# Shaping a minibinder against a fungal 10 kDa heat shock protein

The target was the fungal mitochondrial 10 kDa heat shock protein: MSTLLKSANSLKPLLNRVLVQRAKAATKTASGIYIPEKNVEKLHQATVIATGPGVPNQNGSLEPTIVKAGDNVLIPSFGGSPVKINDEEYLLFSDREILAKIEN

The starting design was a minibinder of 79 residues: GLSEEEREFIEFLRFEVESIYREALRLRRIYYVREAIRTFREAEREARELSGEARREAIRIFRTAINLLRELLRRLRRQ

Here is the predicted structure of the unmutated complex.
């Protein structure tokens, strides 16, 4: 039986879709005490895992997504389509829904 | 039935196709609808390389979306 997905990097977002993964909150305090994930405040930061090629404009020129794989971004606290791959949760957004890139 | 990996893939496809269709409805731009149709036709062709229920589900997802986009295209052309 062939395996369709090996990792999120094997997904092919189409057009201007962008696959992201929320940054994990620190699960330990500075003293090393472990905090269960379900009590961690949701983060608005995410890492871009994959993007589509973009959308051609009316002239046929490709307008690529505004972000690239590896970028750190701010996402809205709601929205996006949740996608679970190998027990990891990801979100699928339009690149127009990304709030900002985090430079550096 | 579908394996867990196949289920995850089909869910991804469903969400992606729905997201693109909703954007097509919001933008109401002929060039975007045409590009979405072309993209989904190419994706359907690639999906035929799958086997079993995963192939059937993927093809159904793309065909349904293409039909909806064609209806949208027809309405936009009347304007």

The binder met its site with two helices. Helix 1 ran from the target's S81 to N86 stretch, across L11 to L15, to the charged R17 and R96. Helix 2 lay against target L14, L15 and V55 to Q58. All structures and outcomes here were computed, so experiments might tell a different story.

## The two ends of the interface

Our first design made Y32->R, replacing a helix 2 tyrosine that rested on target V55. Think of it as a large downgrade to predicted binding. The variant could not be placed with confidence, perhaps because it brought positive charge near target R17 and R96.

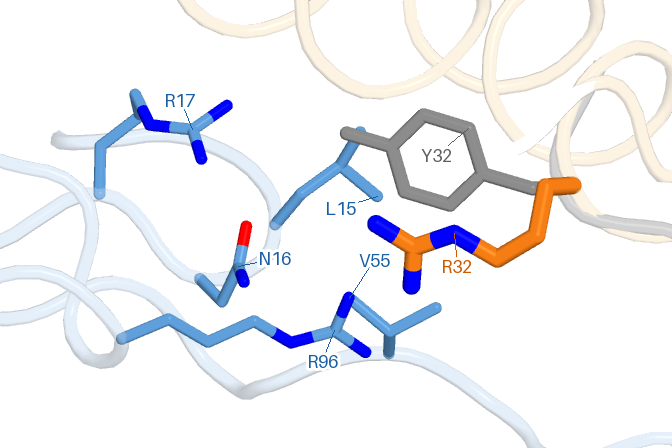
Y32->R overlaid on the earlier pose, with the old side chain gray, the new one orange and target residues, including R17, V55 and R96, blue. These views use one predicted model apiece and draw its polar contacts as dashes; a bond that most other predictions lack is treated as absent in the text.

On helix 1, E8->W replaced a glutamate that lay against target K84 and I85 and hydrogen-bonded to the N86 backbone. In the predictions, this appeared to compromise binding. No reliable pose emerged; a bulky ring probably could not reproduce that polar contact.

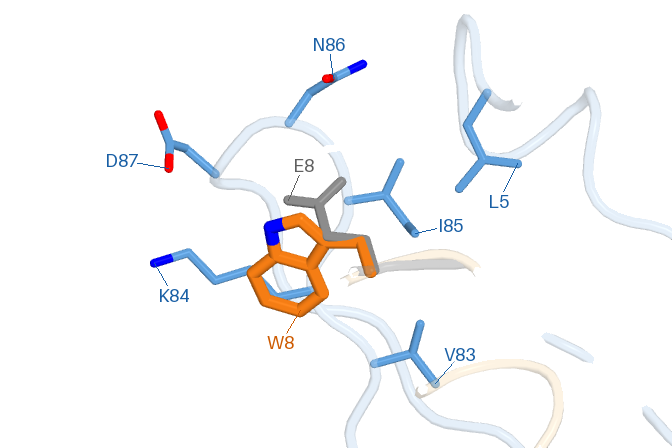
E8->W overlaid on the earlier pose, near target K84, I85 and N86.

E8->K reversed the charge of the same glutamate, beside target K84 to N86. Our note on this one read: predicted to bind worse. Its placement was also uncertain. Neither lysine nor tryptophan has a side chain that accepts hydrogen bonds, which may explain both results.

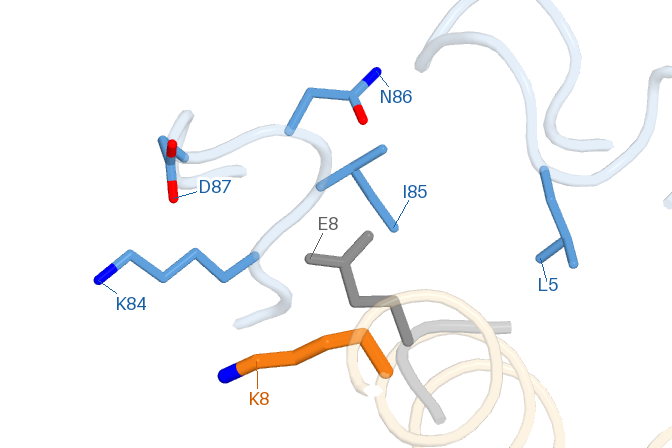
E8->K beside target K84, N86 and D87.

## Hydrophobic contacts and their rim

F12->W enlarged a helix 1 ring nestled against target L11, V83 and L92. Checked in silico, it looked like a large downgrade. The complex had no dependable arrangement, suggesting that the double ring was too big for this patch.

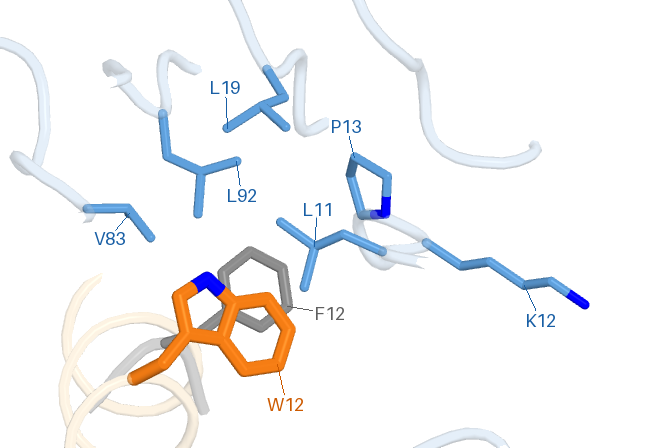
F12->W among target L11, V83 and L92.

Y32->F removed the hydroxyl from the binder ring on target V55. Here the predicted verdict was neutral, and the starting design remained the running best. Phenylalanine kept the V55 contact, so the ring seemed to be the useful part.

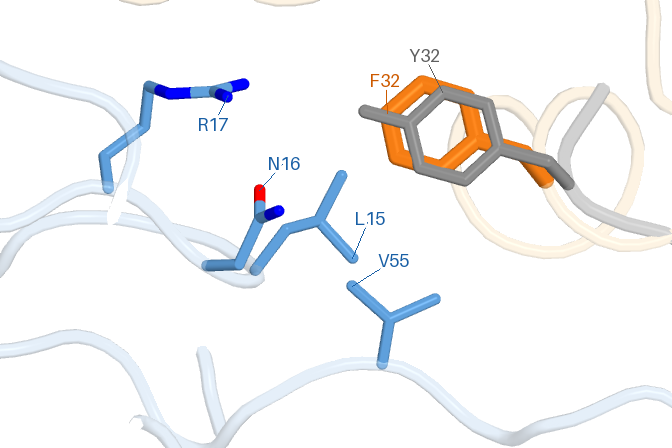
Y32->F near target R17 and V55.

I20->W replaced a helix 1 isoleucine lying against target L15 and R17. Of the two designs, the running best was by far the better predicted binder. The variant found no convincing pose, probably because tryptophan crowded the middle of the interface.

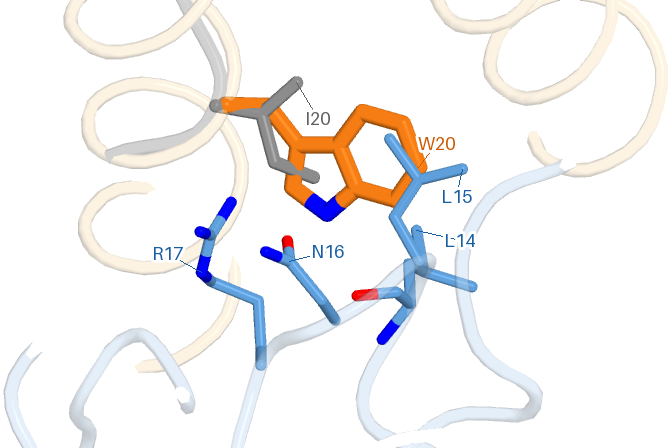
I20->W overlaid on the earlier pose, beside target L15 and R17.

E5->M changed a helix 1 residue that only grazed target T3 and L5. Think of it as neutral for predicted binding; it was not kept. Methionine merely brushed target N86, as one might expect at the rim.

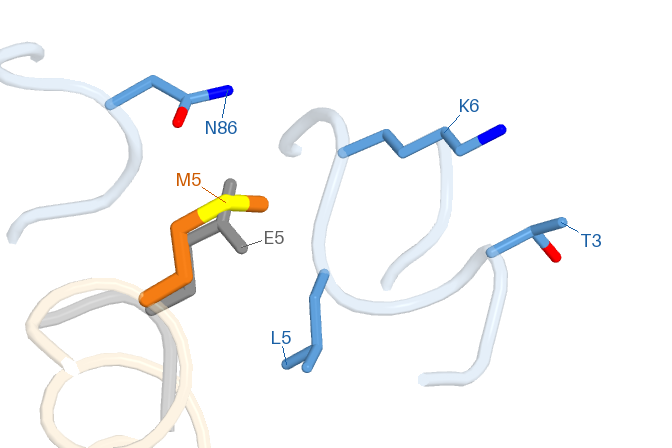
E5->M near target T3, L5 and N86.

F12->Y added a hydroxyl to the binder ring against target L11, V83 and L92. By the calculations, it appeared to boost binding, and this became the running best. Tyrosine kept the same partners. Binder E4 no longer sat near the like-charged target D87, but that had also happened in both neutral designs, so the contacts left the gain unexplained.

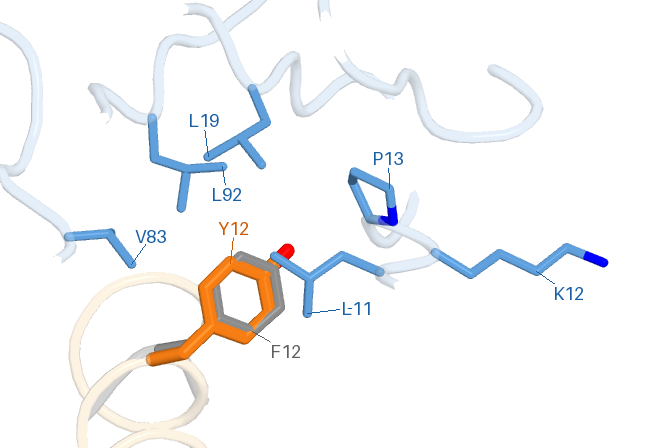
F12->Y among target L11, V83 and L92.

## The face of helix 2

With binder Y12 in place, A43->Q lengthened a residue that had no consistent target contact. Our note read: predicted to bind better, and the substitution was carried forward. Glutamine reached target L14, as did binder I20, while binder T39 lost target L15. Fuller burial of L14 was a plausible reason.

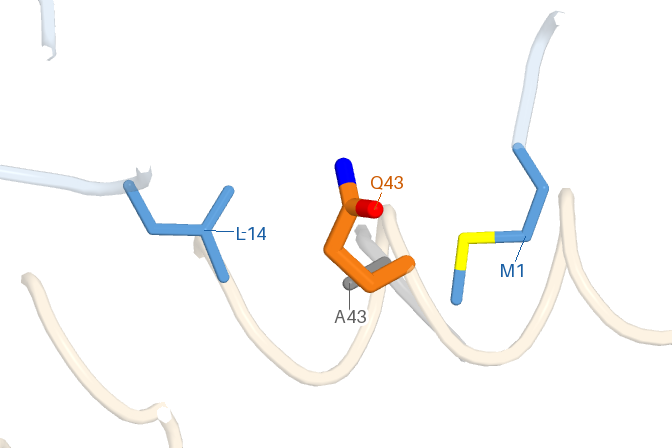
A43->Q near target M1 and L14.

E35->I replaced a binder glutamate resting on target P56. In silico, it looked like a wash and was set aside. Isoleucine kept P56 and binder T39 regained target L15, but binder E23 lost its hydrogen bond to target N16, and binder L50 left target L4. These changes may have cancelled out.

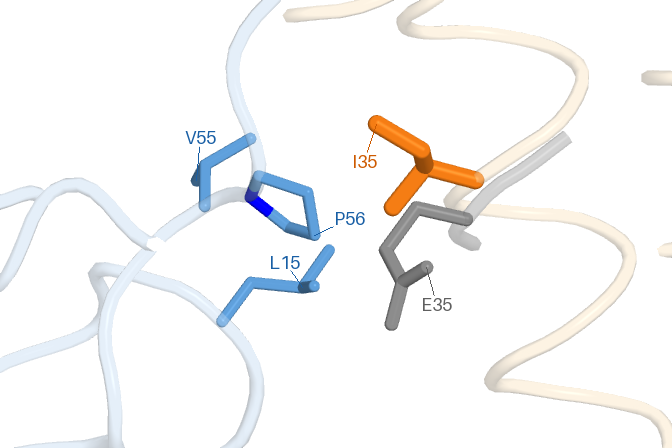
E35->I beside target L15, V55 and P56.

## Around the target's arginines

S19->Q extended a helix 1 serine in faint contact with target R17. The computed verdict was strongly unfavorable. Glutamine only skimmed target R17 and S81. Binder E16 gained a salt bridge to R17, but binder E5 lost target L5, and binder E8 lost target I85 and the N86 hydrogen bond. The longer side chain may have nudged the helix out of position.

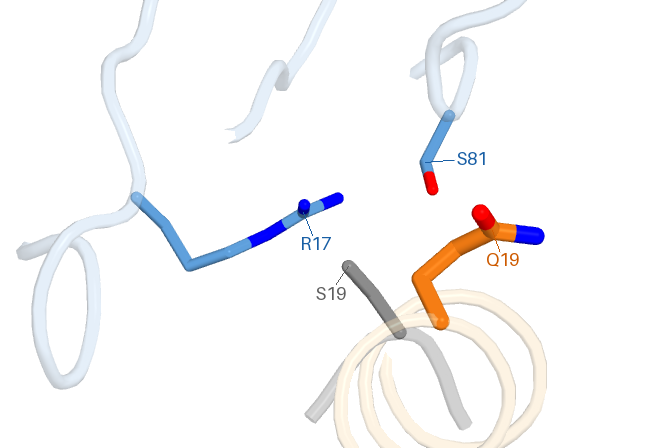
S19->Q near target R17 and S81.

A36->R replaced a helix 2 alanine that just reached target L15. Between variant and running best, the prediction heavily favored the running best. No trustworthy pose emerged; arginine probably brought too much bulk, along with positive charge near target R17.

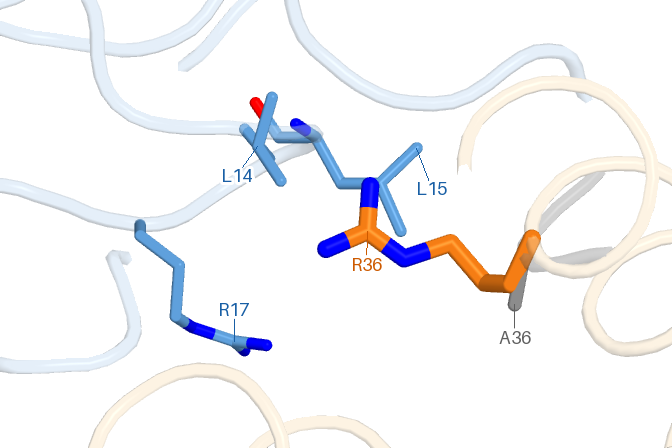
A36->R overlaid on the earlier pose, near target L14, L15 and R17.

L27->P changed a helix 1 leucine that lightly touched target R96. Think of this as a large step down in expected binding. The binder's placement became uncertain. Proline lacks the backbone hydrogen that helices rely on, so the damage was probably to the fold.

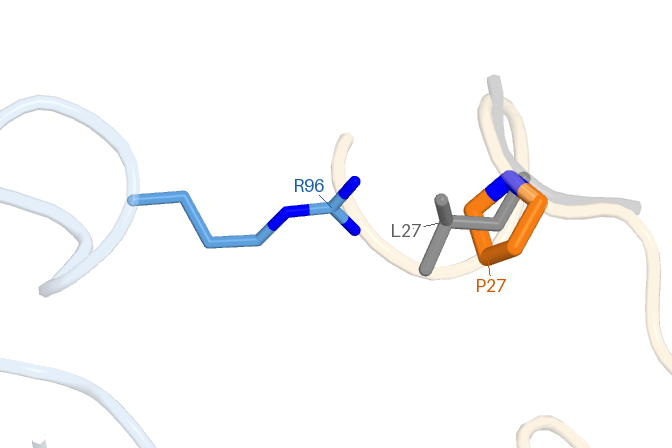
L27->P overlaid on the earlier pose, beside target R96.

## Along the target's strands

F15->I exchanged a helix 1 ring, then resting on target S81, for a smaller branched side chain. As modelled, it appeared to improve binding, and it joined Y12 and Q43 in the running best. Isoleucine settled on target V83, plausibly a better hydrophobic match. Binder S19 gained a backbone hydrogen bond with target R17, and binder T39 recovered target L15, although contacts with target L4, and between binder Y12 and target L92, were lost.

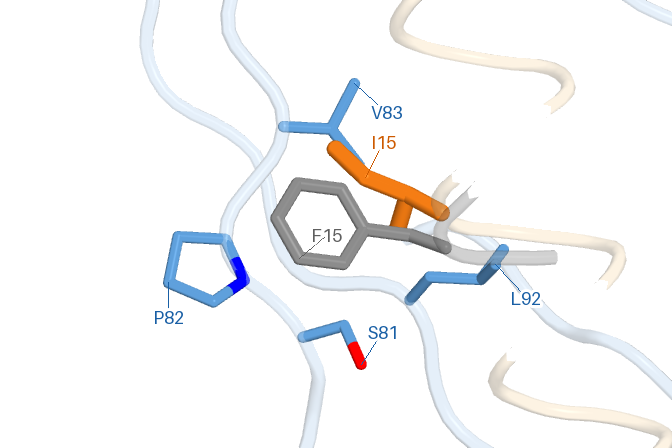
F15->I near target S81, P82 and V83.

Y32->F returned on this new background, where the binder tyrosine touched target V55 and also hydrogen-bonded to target R17. Our note read: predicted to bind about the same, so tyrosine stayed. Phenylalanine held on to V55, suggesting that the lost hydrogen bond had added little.

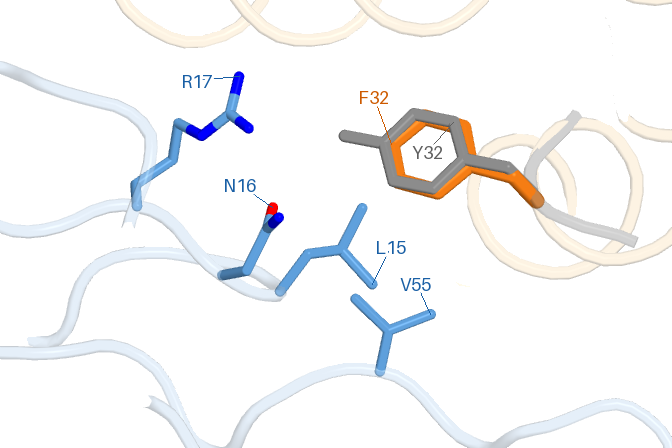
Y32->F beside target R17 and V55.

Y12->V removed the binder ring lying on target L11 and V83. Checked computationally, it looked like a downgrade. Valine touched target L5 instead, and new contacts elsewhere did not compensate. It was probably too short for a patch where tryptophan had seemed too large.

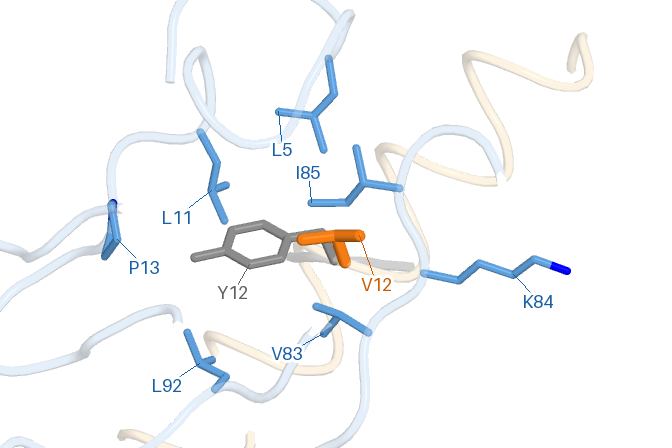
Y12->V among target L5, L11 and V83.

## The target loop around L14

E16->Y replaced a helix 1 glutamate that touched target P13, L14, R17 and L92 and hydrogen-bonded to the L14 backbone. The predicted verdict was sharply unfavorable. No credible pose was found; the ring probably could neither fit this space nor preserve the bond.

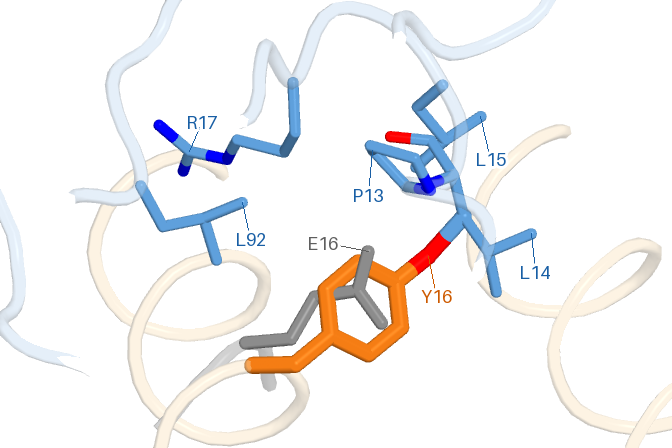
E16->Y among target P13, L14, R17 and L92.

T39->V swapped a hydroxyl for a methyl where helix 2 met target L14 and L15. Of the two designs, neither was the better predicted binder, so threonine stayed. The similarly shaped valine kept both leucines, suggesting that shape mattered more than polarity. Added contacts elsewhere, with target L92 and M1, brought no evident benefit.

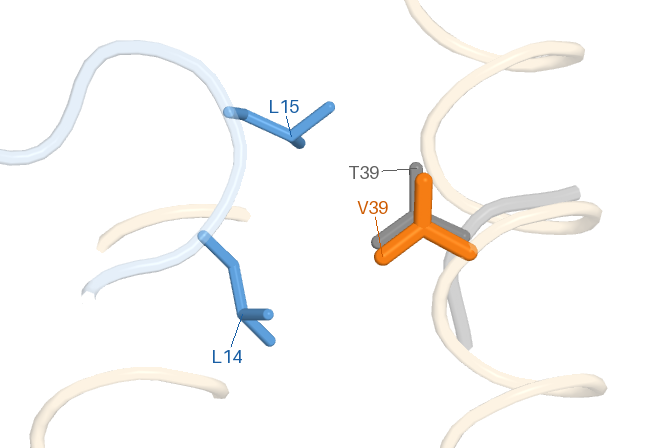
T39->V against target L14 and L15.

## The whole interface

The overall best design carried F12->Y + F15->I + A43->Q: GLSEEEREFIEYLRIEVESIYREALRLRRIYYVREAIRTFREQEREARELSGEARREAIRIFRTAINLLRELLRRLRRQ

It was predicted to bind far better than the start, with a confidently modelled interface.

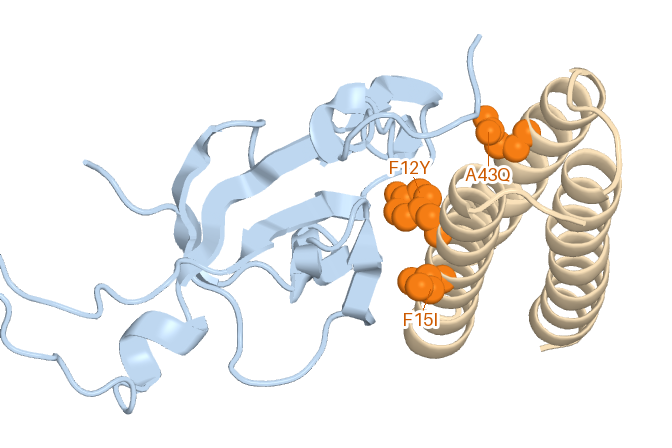
The final complex, with the target pale blue, the binder pale orange and side chains that differ from the start as orange spheres.

So what did this target want? On binder helix 1, the predictions favored a single aromatic ring at position 12, with tyrosine the best tried, and isoleucine at 15, both against target V83. They favored keeping glutamates at 8 and 16, which hydrogen-bonded to the target backbone, a small serine at 19 and isoleucine at 20. Binder E23 formed salt bridges with target R17 and R96, though it was never varied.

On helix 2, they favored tyrosine or phenylalanine at 32 against target V55, and glutamine at 43 against target L14. Position 35 tolerated isoleucine, and 39 tolerated valine. They argued against positive charge at binder positions 8, 32 and 36, tryptophan at 8, 12 and 20, extra bulk at 16 and 19, shrinking 12 to valine, and proline within helix 1.